A tyrosine sits on a loop of this bacterial DUF6036 domain-containing protein, just past a strand that a partner can pair with. In the starting model, a 63-residue minibinder lays its first strand alongside that one, while its second strand and a helix reach the surrounding surface.

Target sequence: MLSRDFVEFIELLNSNSVRYLVVGGYAVAFHGHPRYTKDLDVWVQRSPDNAQNLLKALETFGFGSVDITEEDFLKENYVIQLGYPPNRIDLLTSIKGVDFDTCYASKIQADVSGIPIDFIDIDSLKKNKLASGRPQDIADVENLE

Starting binder: GNPLDALIFYIVLIFDKDTGEAKPSFAVGFYDPNPSEEEIREVLEEIERIFQELYLELKERFQ

Computed backbone of the complex, before any changes:
């Protein structure tokens, strides 16, 4: 199940019309292979409007006094990690092997822990994991089929 | 014990997957409005340790 902080964060993304896709270990779990994961990985669209909406969500979540800028969400290959263990949220500006707008058009929206959540679809998740190629990523692909 | 038990805080690490460079940032609020210099120092030392750990984990995962 998602932690309270993760649920609250996703609710703020939804409330601020942020375009995002949950990826990584929670997406693997959603698609039928639960495994331990300590991070909520959220892939965000790189666009000025989305970056502005993200900053509003982060301010409401309590990150208004930390040094995060619109530019940080416009650069490719950035990870913006929020919080500290065990409750970490990774905001990813890109992931390997897939295009955000294509995956967003194929997203799976599901009610999890009482809220709607936008997830990467299983085929796009597999493409991402295969492009990443690490042992856990390959294991995730195998366990999804 | 843990100096972080005395406060509410938020931390951020912005990591560039291409270069491996990171920009840390944080905001802290002590429950005591007048924390001692020693309490502040202990919190800052622990925050530095946490950033070092997070940085190494991000390098491992994304480098």
């Amino acid at each position: 199940m998602l932690s309270r902080d993760f649920v609250e964060f996703i609710e703020l993304l939804n409330s601020n019309s942020v375009r995002y896709l949950v990826v990584g270990g929670y997406a693997v779990a959603f698609h039928g292979h639960p495994r331990y994961t300590k991070d909520l990985d959220v892939w965000v669209q790189r666009s000025p409007d989305n970056a502005q909406n993200l900053l509003k969500a982060l301010e409401t979540f309590g990150f208004g006094s930390v040094d995060i800028t619109e530019e940080d969400f416009l650069k490719e290959n950035y990870v913006i990690q929020l919080g500290y263990p065990p409750n970490r949220i990774d905001l990813l500006t890109s992931i390997k092997g897939v295009d955000f707008d294509t995956c967003y058009a194929s997203k799976i929206q599901a009610d999890v822990s009482g809220i709607p959540i936008d997830f990467i679809d299983i085929d796009s998740l597999k493409k991402n994991k295969l492009a990443s190629g690490r042992p856990q990523d390959i294991a995730d692909v195998e366990n999804l089929e | 014990g843990n100096p972080l038990d005395a406060l509410i805080f938020y931390i951020v690490l912005i990591f560039d997957k291409d270069t491996g460079e990171a920009k840390p940032s944080f905001a802290v609020g002590f429950y005591d409005p007048n924390p001692s210099e020693e309490e502040i120092r202990e919190v800052l030392e622990e925050i530095e340790r946490i950033f070092q750990e997070l940085y190494l984990e991000l390098k491992e995962r994304f480098q």

Nothing here is measured in a lab: structures and outcomes alike are computed predictions. Each round mutates the running best and is compared with it. Residues belong to the binder unless marked as the target's.

Round 1. Do V12E and L58Q weaken predicted binding? V12, on the first strand, nestles against target F63, V66 and I68, and L58, on the helix, touches target Q81.

Result: Yes, greatly. The model finds no reliable binding pose. A charge in a hydrophobic patch is a plausible cause, though L58Q may contribute.

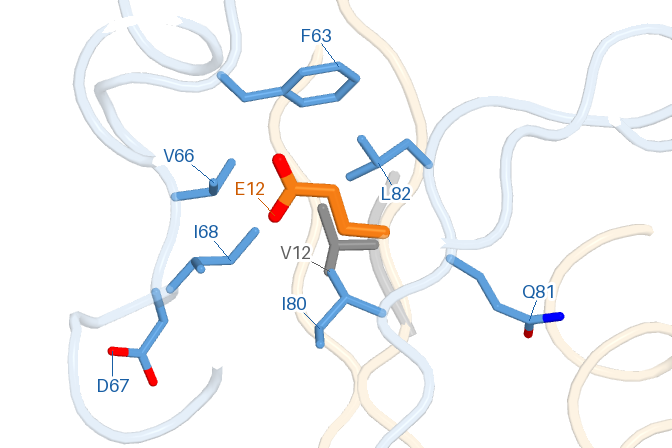
V12E near target F63, V66 and I68, with the old side chain gray, the new one orange and target residues blue. These views use one predicted model apiece and draw its polar contacts as dashes; the text counts only contacts that most of the models share.

Round 2. Could V12I and L58F, larger hydrophobic side chains facing the same patch and target Q81, boost predicted affinity?

Result: No, it likely falls sharply. Again the binder cannot be placed with confidence. One or both sites may lack room for extra bulk.

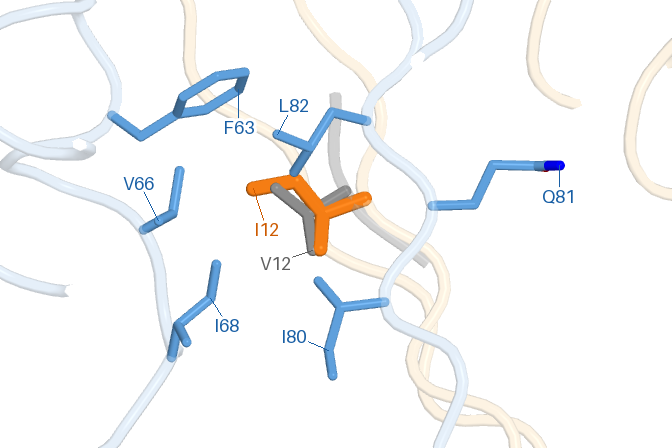
V12I near target F63, V66 and I68.

Round 3. What is the verdict on L54Q? This helix leucine rests against target P85 and R88.

Result: Strongly beneficial in the prediction, making this the running best. Q54 hydrogen-bonds to target Q81, R88 and the G83 backbone, and touches target Y84, while R61 loses a backbone hydrogen bond with target R134. This polar spot seems a poor home for leucine.

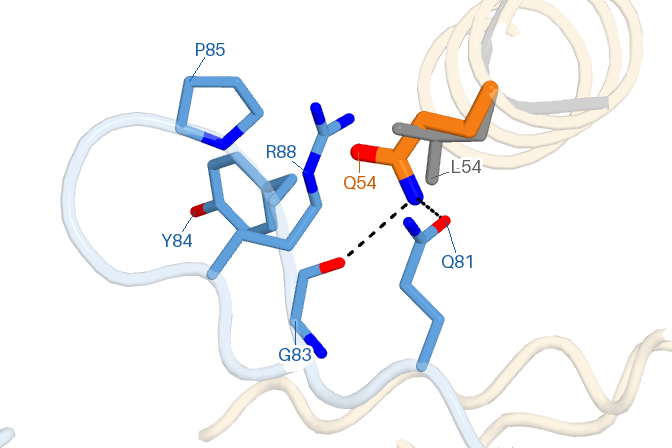
L54Q among target Q81, G83, Y84, P85 and R88.

Round 4. Do L13S and I50W make for a weaker predicted binder? L13 pairs its strand backbone with target Q81, and I50, on the helix, leans on target Y84.

Result: Yes, far weaker, with no dependable pose. Serine can make the same backbone bond, so the trouble may be the missing leucine side chain, the bulky tryptophan, or both.

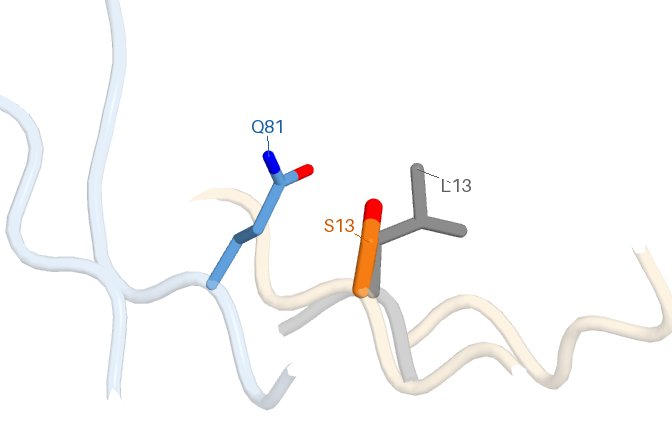
L13S beside target Q81.

Round 5. Could F51L, at a helix position with no lasting target contact, raise predicted affinity?

Result: No, it likely stays level, and the mutation is not kept. L51 also stays clear of the target. I11 loses its packing against target G83 and Y84 at no evident cost.

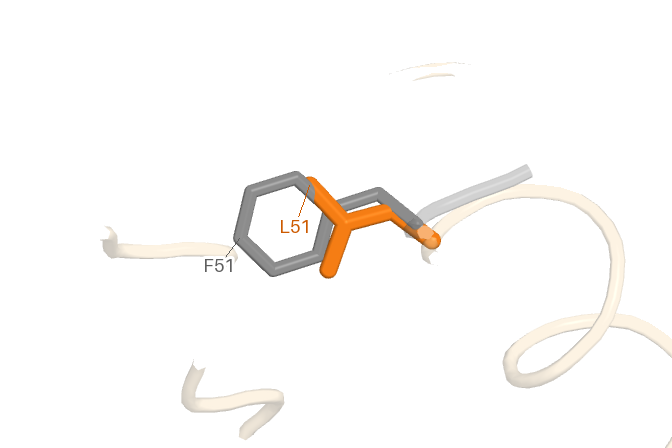
F51L, with no target residue close enough to draw.

Round 6. What is the verdict on L7A in the first strand and E53Q in the helix? Neither original residue steadily touches the target.

Result: Predicted to be beneficial, and both join the running best. The new residues make no steady contact either, and I14 stops touching target I68. The contacts do not explain the gain.

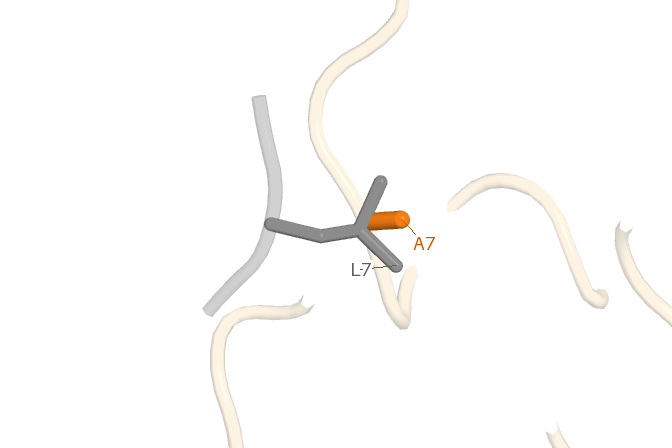
L7A, with no target residue close enough to draw.

Round 7. Does I47A weaken modelled binding? This helix residue has no persistent contact with the target.

Result: Yes, it does. A47 has none either, but F9 slips off target Y84 and I11 packs less against target G83. The isoleucine may support the strand from within the binder.

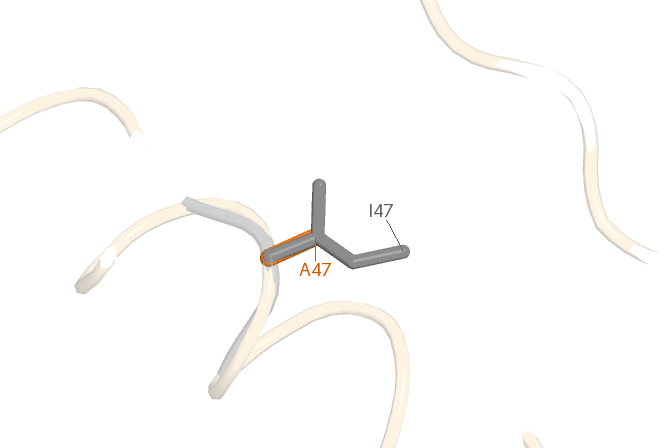
I47A, with no target residue in drawing range.

Round 8. Could L13K and I50V strengthen predicted binding? L13 makes the backbone bond to target Q81, and I50 meets target Y84.

Result: No, it likely drops steeply, and no convincing complex forms. Lysine may disrupt hydrophobic packing around the strand, or valine may leave a gap by the tyrosine.

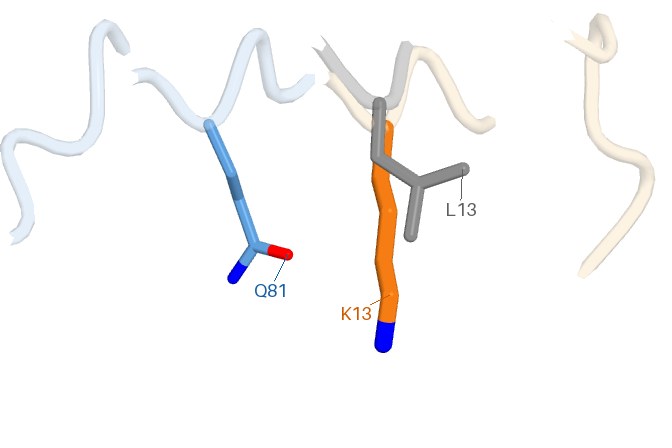
L13K beside target Q81.

Round 9. How do D16K and Q54A fare? D16 ends the first strand against target Y78, and Q54 hydrogen-bonds to target Q81, G83 and R88.

Result: Neutral in the prediction, so neither is kept. K16 still touches target Y78, A54 only grazes target Q81 and R88, and D18 lets go of target N77. Unless K16 compensates, round 3's gain may owe more to removing leucine than to adding hydrogen bonds.

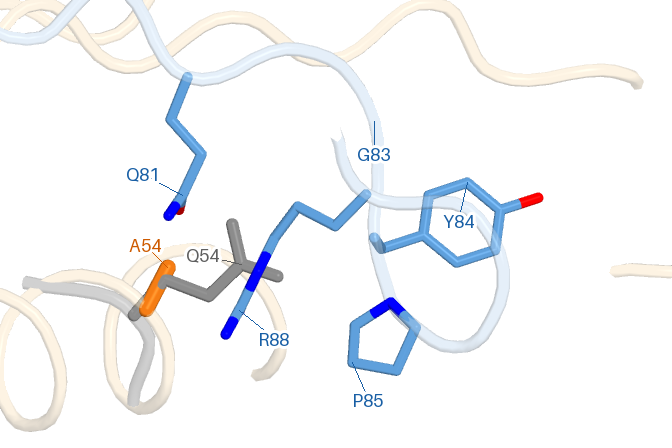
Q54A among target Q81, G83, Y84 and R88.

Round 10. Do L4M and I14D lower predicted affinity? L4, in a loop, touches target Y84, while I14, on the first strand, fits against target D72, Y78 and I80.

Result: Yes, drastically, and the pose becomes uncertain. Aspartate is the likelier culprit, since it would replace hydrophobic packing with a negative charge beside target D72, but it is not tested alone.

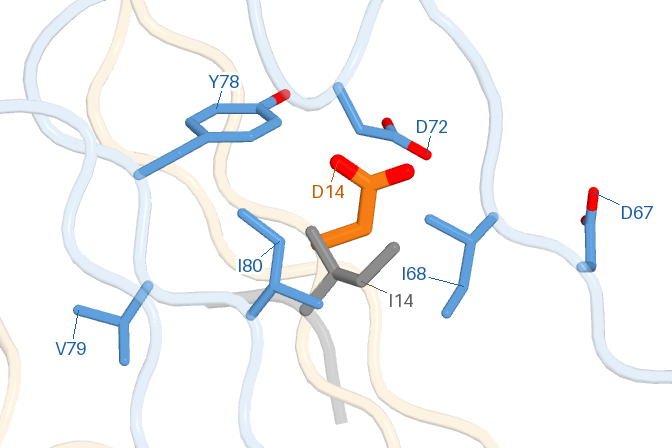
I14D laid onto the earlier design's pose, near target D72, Y78 and I80.

Round 11. Could L13Q and S25W improve modelled binding? L13 pairs with target Q81, and S25, on the second strand, hydrogen-bonds to the backbone of target D67.

Result: No, it likely gets much worse, with no trustworthy pose. All three polar replacements of L13 end this way, suggesting that its hydrophobic side chain matters. Each has a companion mutation, however, and here tryptophan could crowd the target loop.

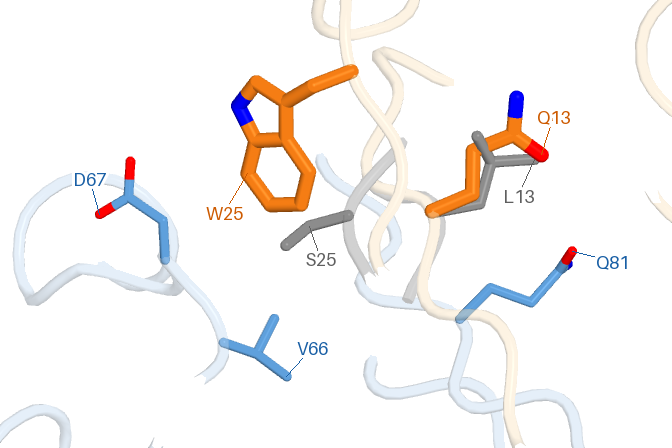
L13Q and S25W with target V66, D67 and Q81.

Round 12. What is the verdict on D18E and E57I? D18, in a loop, hydrogen-bonds to target N77, and E57, on the helix, forms a salt bridge with target R88.

Result: Predicted to be detrimental. E18 hardly reaches target N77, and I57 makes no steady contact. F9 and I11 leave target Y84 and K23 loses a salt bridge to target D67, though L4 and F9 pick up target P85. Losing either mutated residue's polar link could explain the decline.

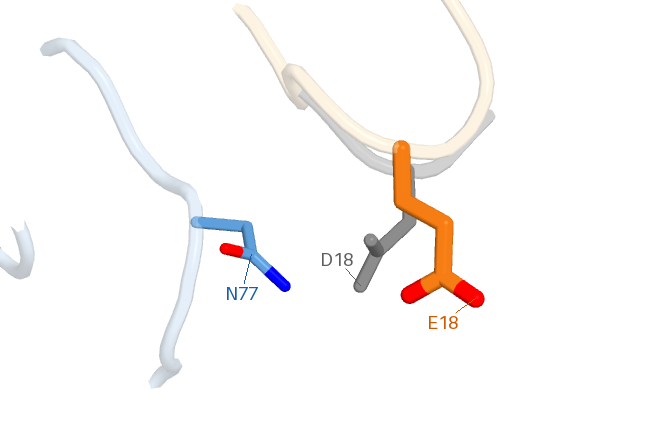
D18E beside target N77.

Round 13. Does F15V weaken predicted binding? F15, on the first strand, meets target V79 through both packing and a backbone hydrogen bond.

Result: Yes, by a lot. V15 keeps the hydrogen bond but loses the packing, and I11 no longer packs against target G83. A large ring here probably fills space, at the interface or within the binder, that valine cannot.

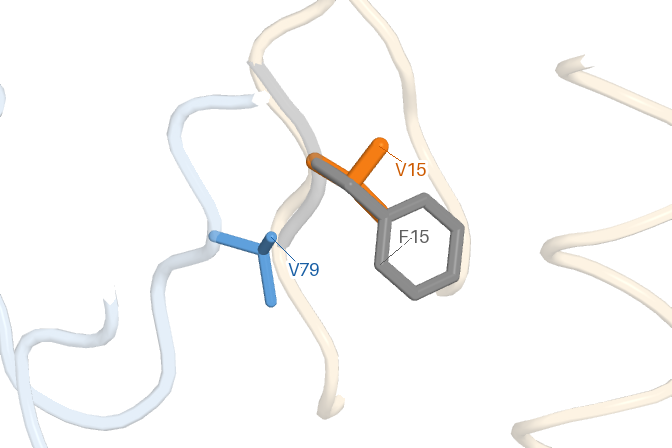
F15V beside target V79.

Round 14. Could V12A and Q54S boost predicted affinity? V12 sits on target F63, V66 and I68, and Q54 bonds to target Q81, G83 and R88.

Result: No, it likely holds level, and the running best stands. A12 retains only target I68, which I14 now also touches, and S54 still hydrogen-bonds to target Q81 and R88. Both sites appear to accept smaller residues.

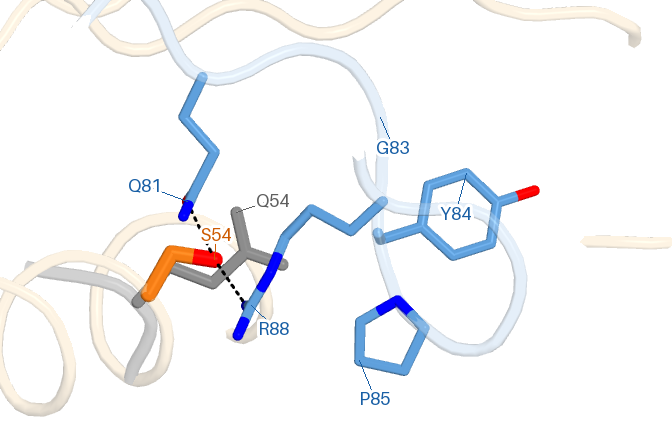
Q54S among target Q81, G83, Y84 and R88.

Round 15. How do F9V and Y10K fare? On the first strand, F9 touches target Y84, and Y10 lies against target G62 and F63.

Result: Beneficial in the prediction, and both enter the running best. V9 only brushes target Y84, K10 keeps the tyrosine's partners, perhaps through its long hydrocarbon stem, and A27 leaves target S65. These contacts offer no clear reason for the improvement.

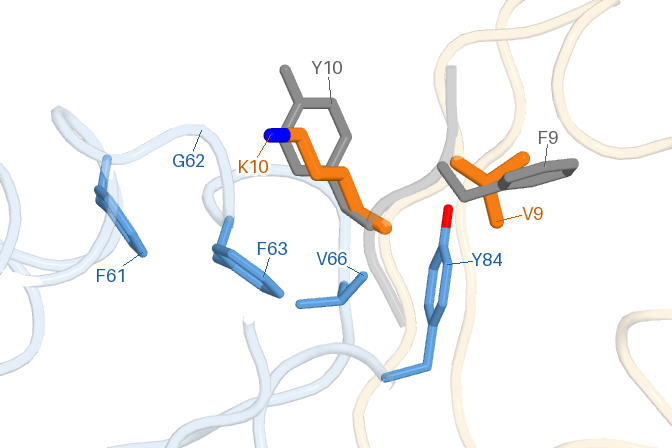
F9V and Y10K with target G62, F63 and Y84.

Round 16. Do D16S and R61E reduce computed affinity? D16 touches target Y78, while R61, on the helix, forms salt bridges with target D41 and D90 but sits near the positive target R134.

Result: No, it is about unchanged, and neither is kept. S16 still touches target Y78. E61 gives up the bridges and lies near the like-charged target D90, but gains a backbone hydrogen bond with target R134. The mixed charges here may accommodate either sign.

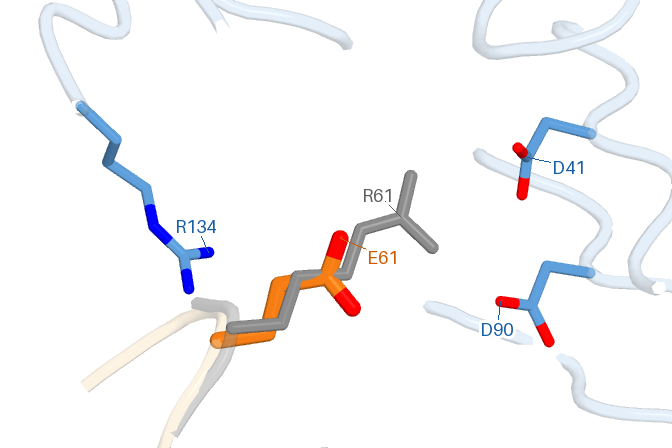
R61E with target D41, D90 and R134.

Round 17. Could F15Y and Q54N tighten predicted binding? F15 pairs its backbone with target V79, and Q54 bonds to target Q81, G83 and R88.

Result: No, it likely stays level, so the running best is unchanged. Y15 keeps the backbone bond and rests on target V79, while N54 reaches the same hydrogen-bond partners as glutamine. Both swaps seem to preserve the relevant chemistry.

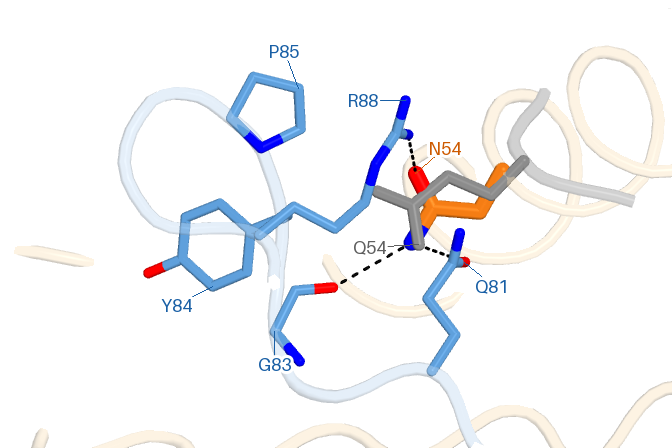
Q54N among target Q81, G83, Y84 and R88.

Round 18. What is the verdict on L4S and R61P? L4 contacts target Y84, and R61 bridges to target D41 and D90.

Result: Predicted to be strongly detrimental. S4 loses target Y84, which G1 and P3 now contact, and P61 merely skims target R134. K17 also loses its hydrogen bond to target S94. Since round 16 tolerates losing the bridges, proline distorting the helix is a likelier cause, possibly alongside the loss of L4.

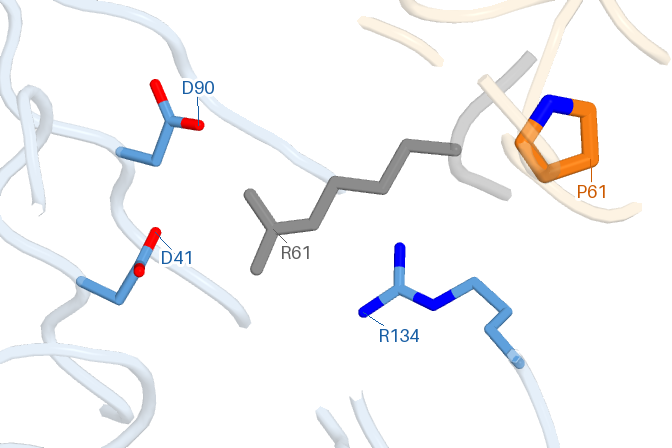
R61P with target D41, D90 and R134.

Round 19. Does E57D, which shortens the helix residue paired with target R88, weaken predicted binding?

Result: No, it is about the same, and the mutation is not carried forward. D57 keeps the salt bridge, suggesting that charge matters more here than reach.

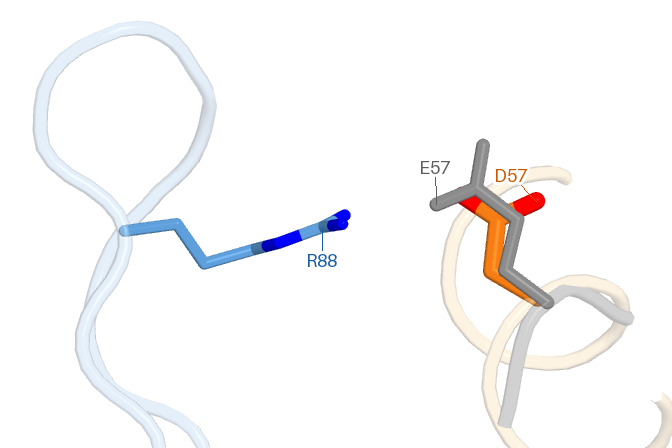
E57D beside target R88.

The best design overall comes from round 15. It carries L7A, F9V, Y10K, E53Q and L54Q, has a confidently modelled interface, and is predicted to bind far better than the start.

Final sequence: GNPLDAAIVKIVLIFDKDTGEAKPSFAVGFYDPNPSEEEIREVLEEIERIFQQQYLELKERFQ

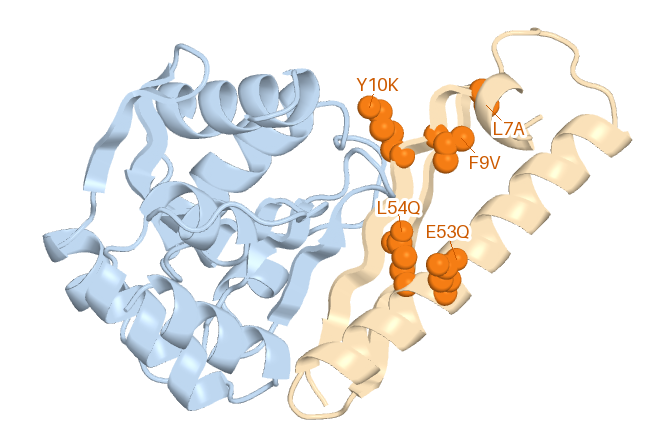
The final complex, with the target pale blue, the binder pale orange and side chains that differ from the start as orange spheres.

So what does this target want? The predictions favor a strand whose positions 11, 13 and 15 pair backbone to backbone with target G83, Q81 and V79. Along it, they favor an aromatic ring at 15, either phenylalanine or tyrosine. Judging from paired mutations, they also favor hydrophobic residues at 13 and 14, and valine or alanine at 12. Positions 9 and 10 need not be aromatic, and 16 is permissive. Around target Y84, the best design keeps hydrophobic L4, I11 and I50.

On the helix, the predictions favor a polar or small residue at 54 and probably an acid at 57 for target R88, while 61 appears to accept either charge. I47 is worth keeping despite its lack of steady target contact. The clearest things to avoid are leucine at 54, valine at 15 and alanine at 47. The paired mutations also caution against acids at 12 or 14, polar residues at 13, tryptophan at 25 or 50, replacing L58, and proline at 61.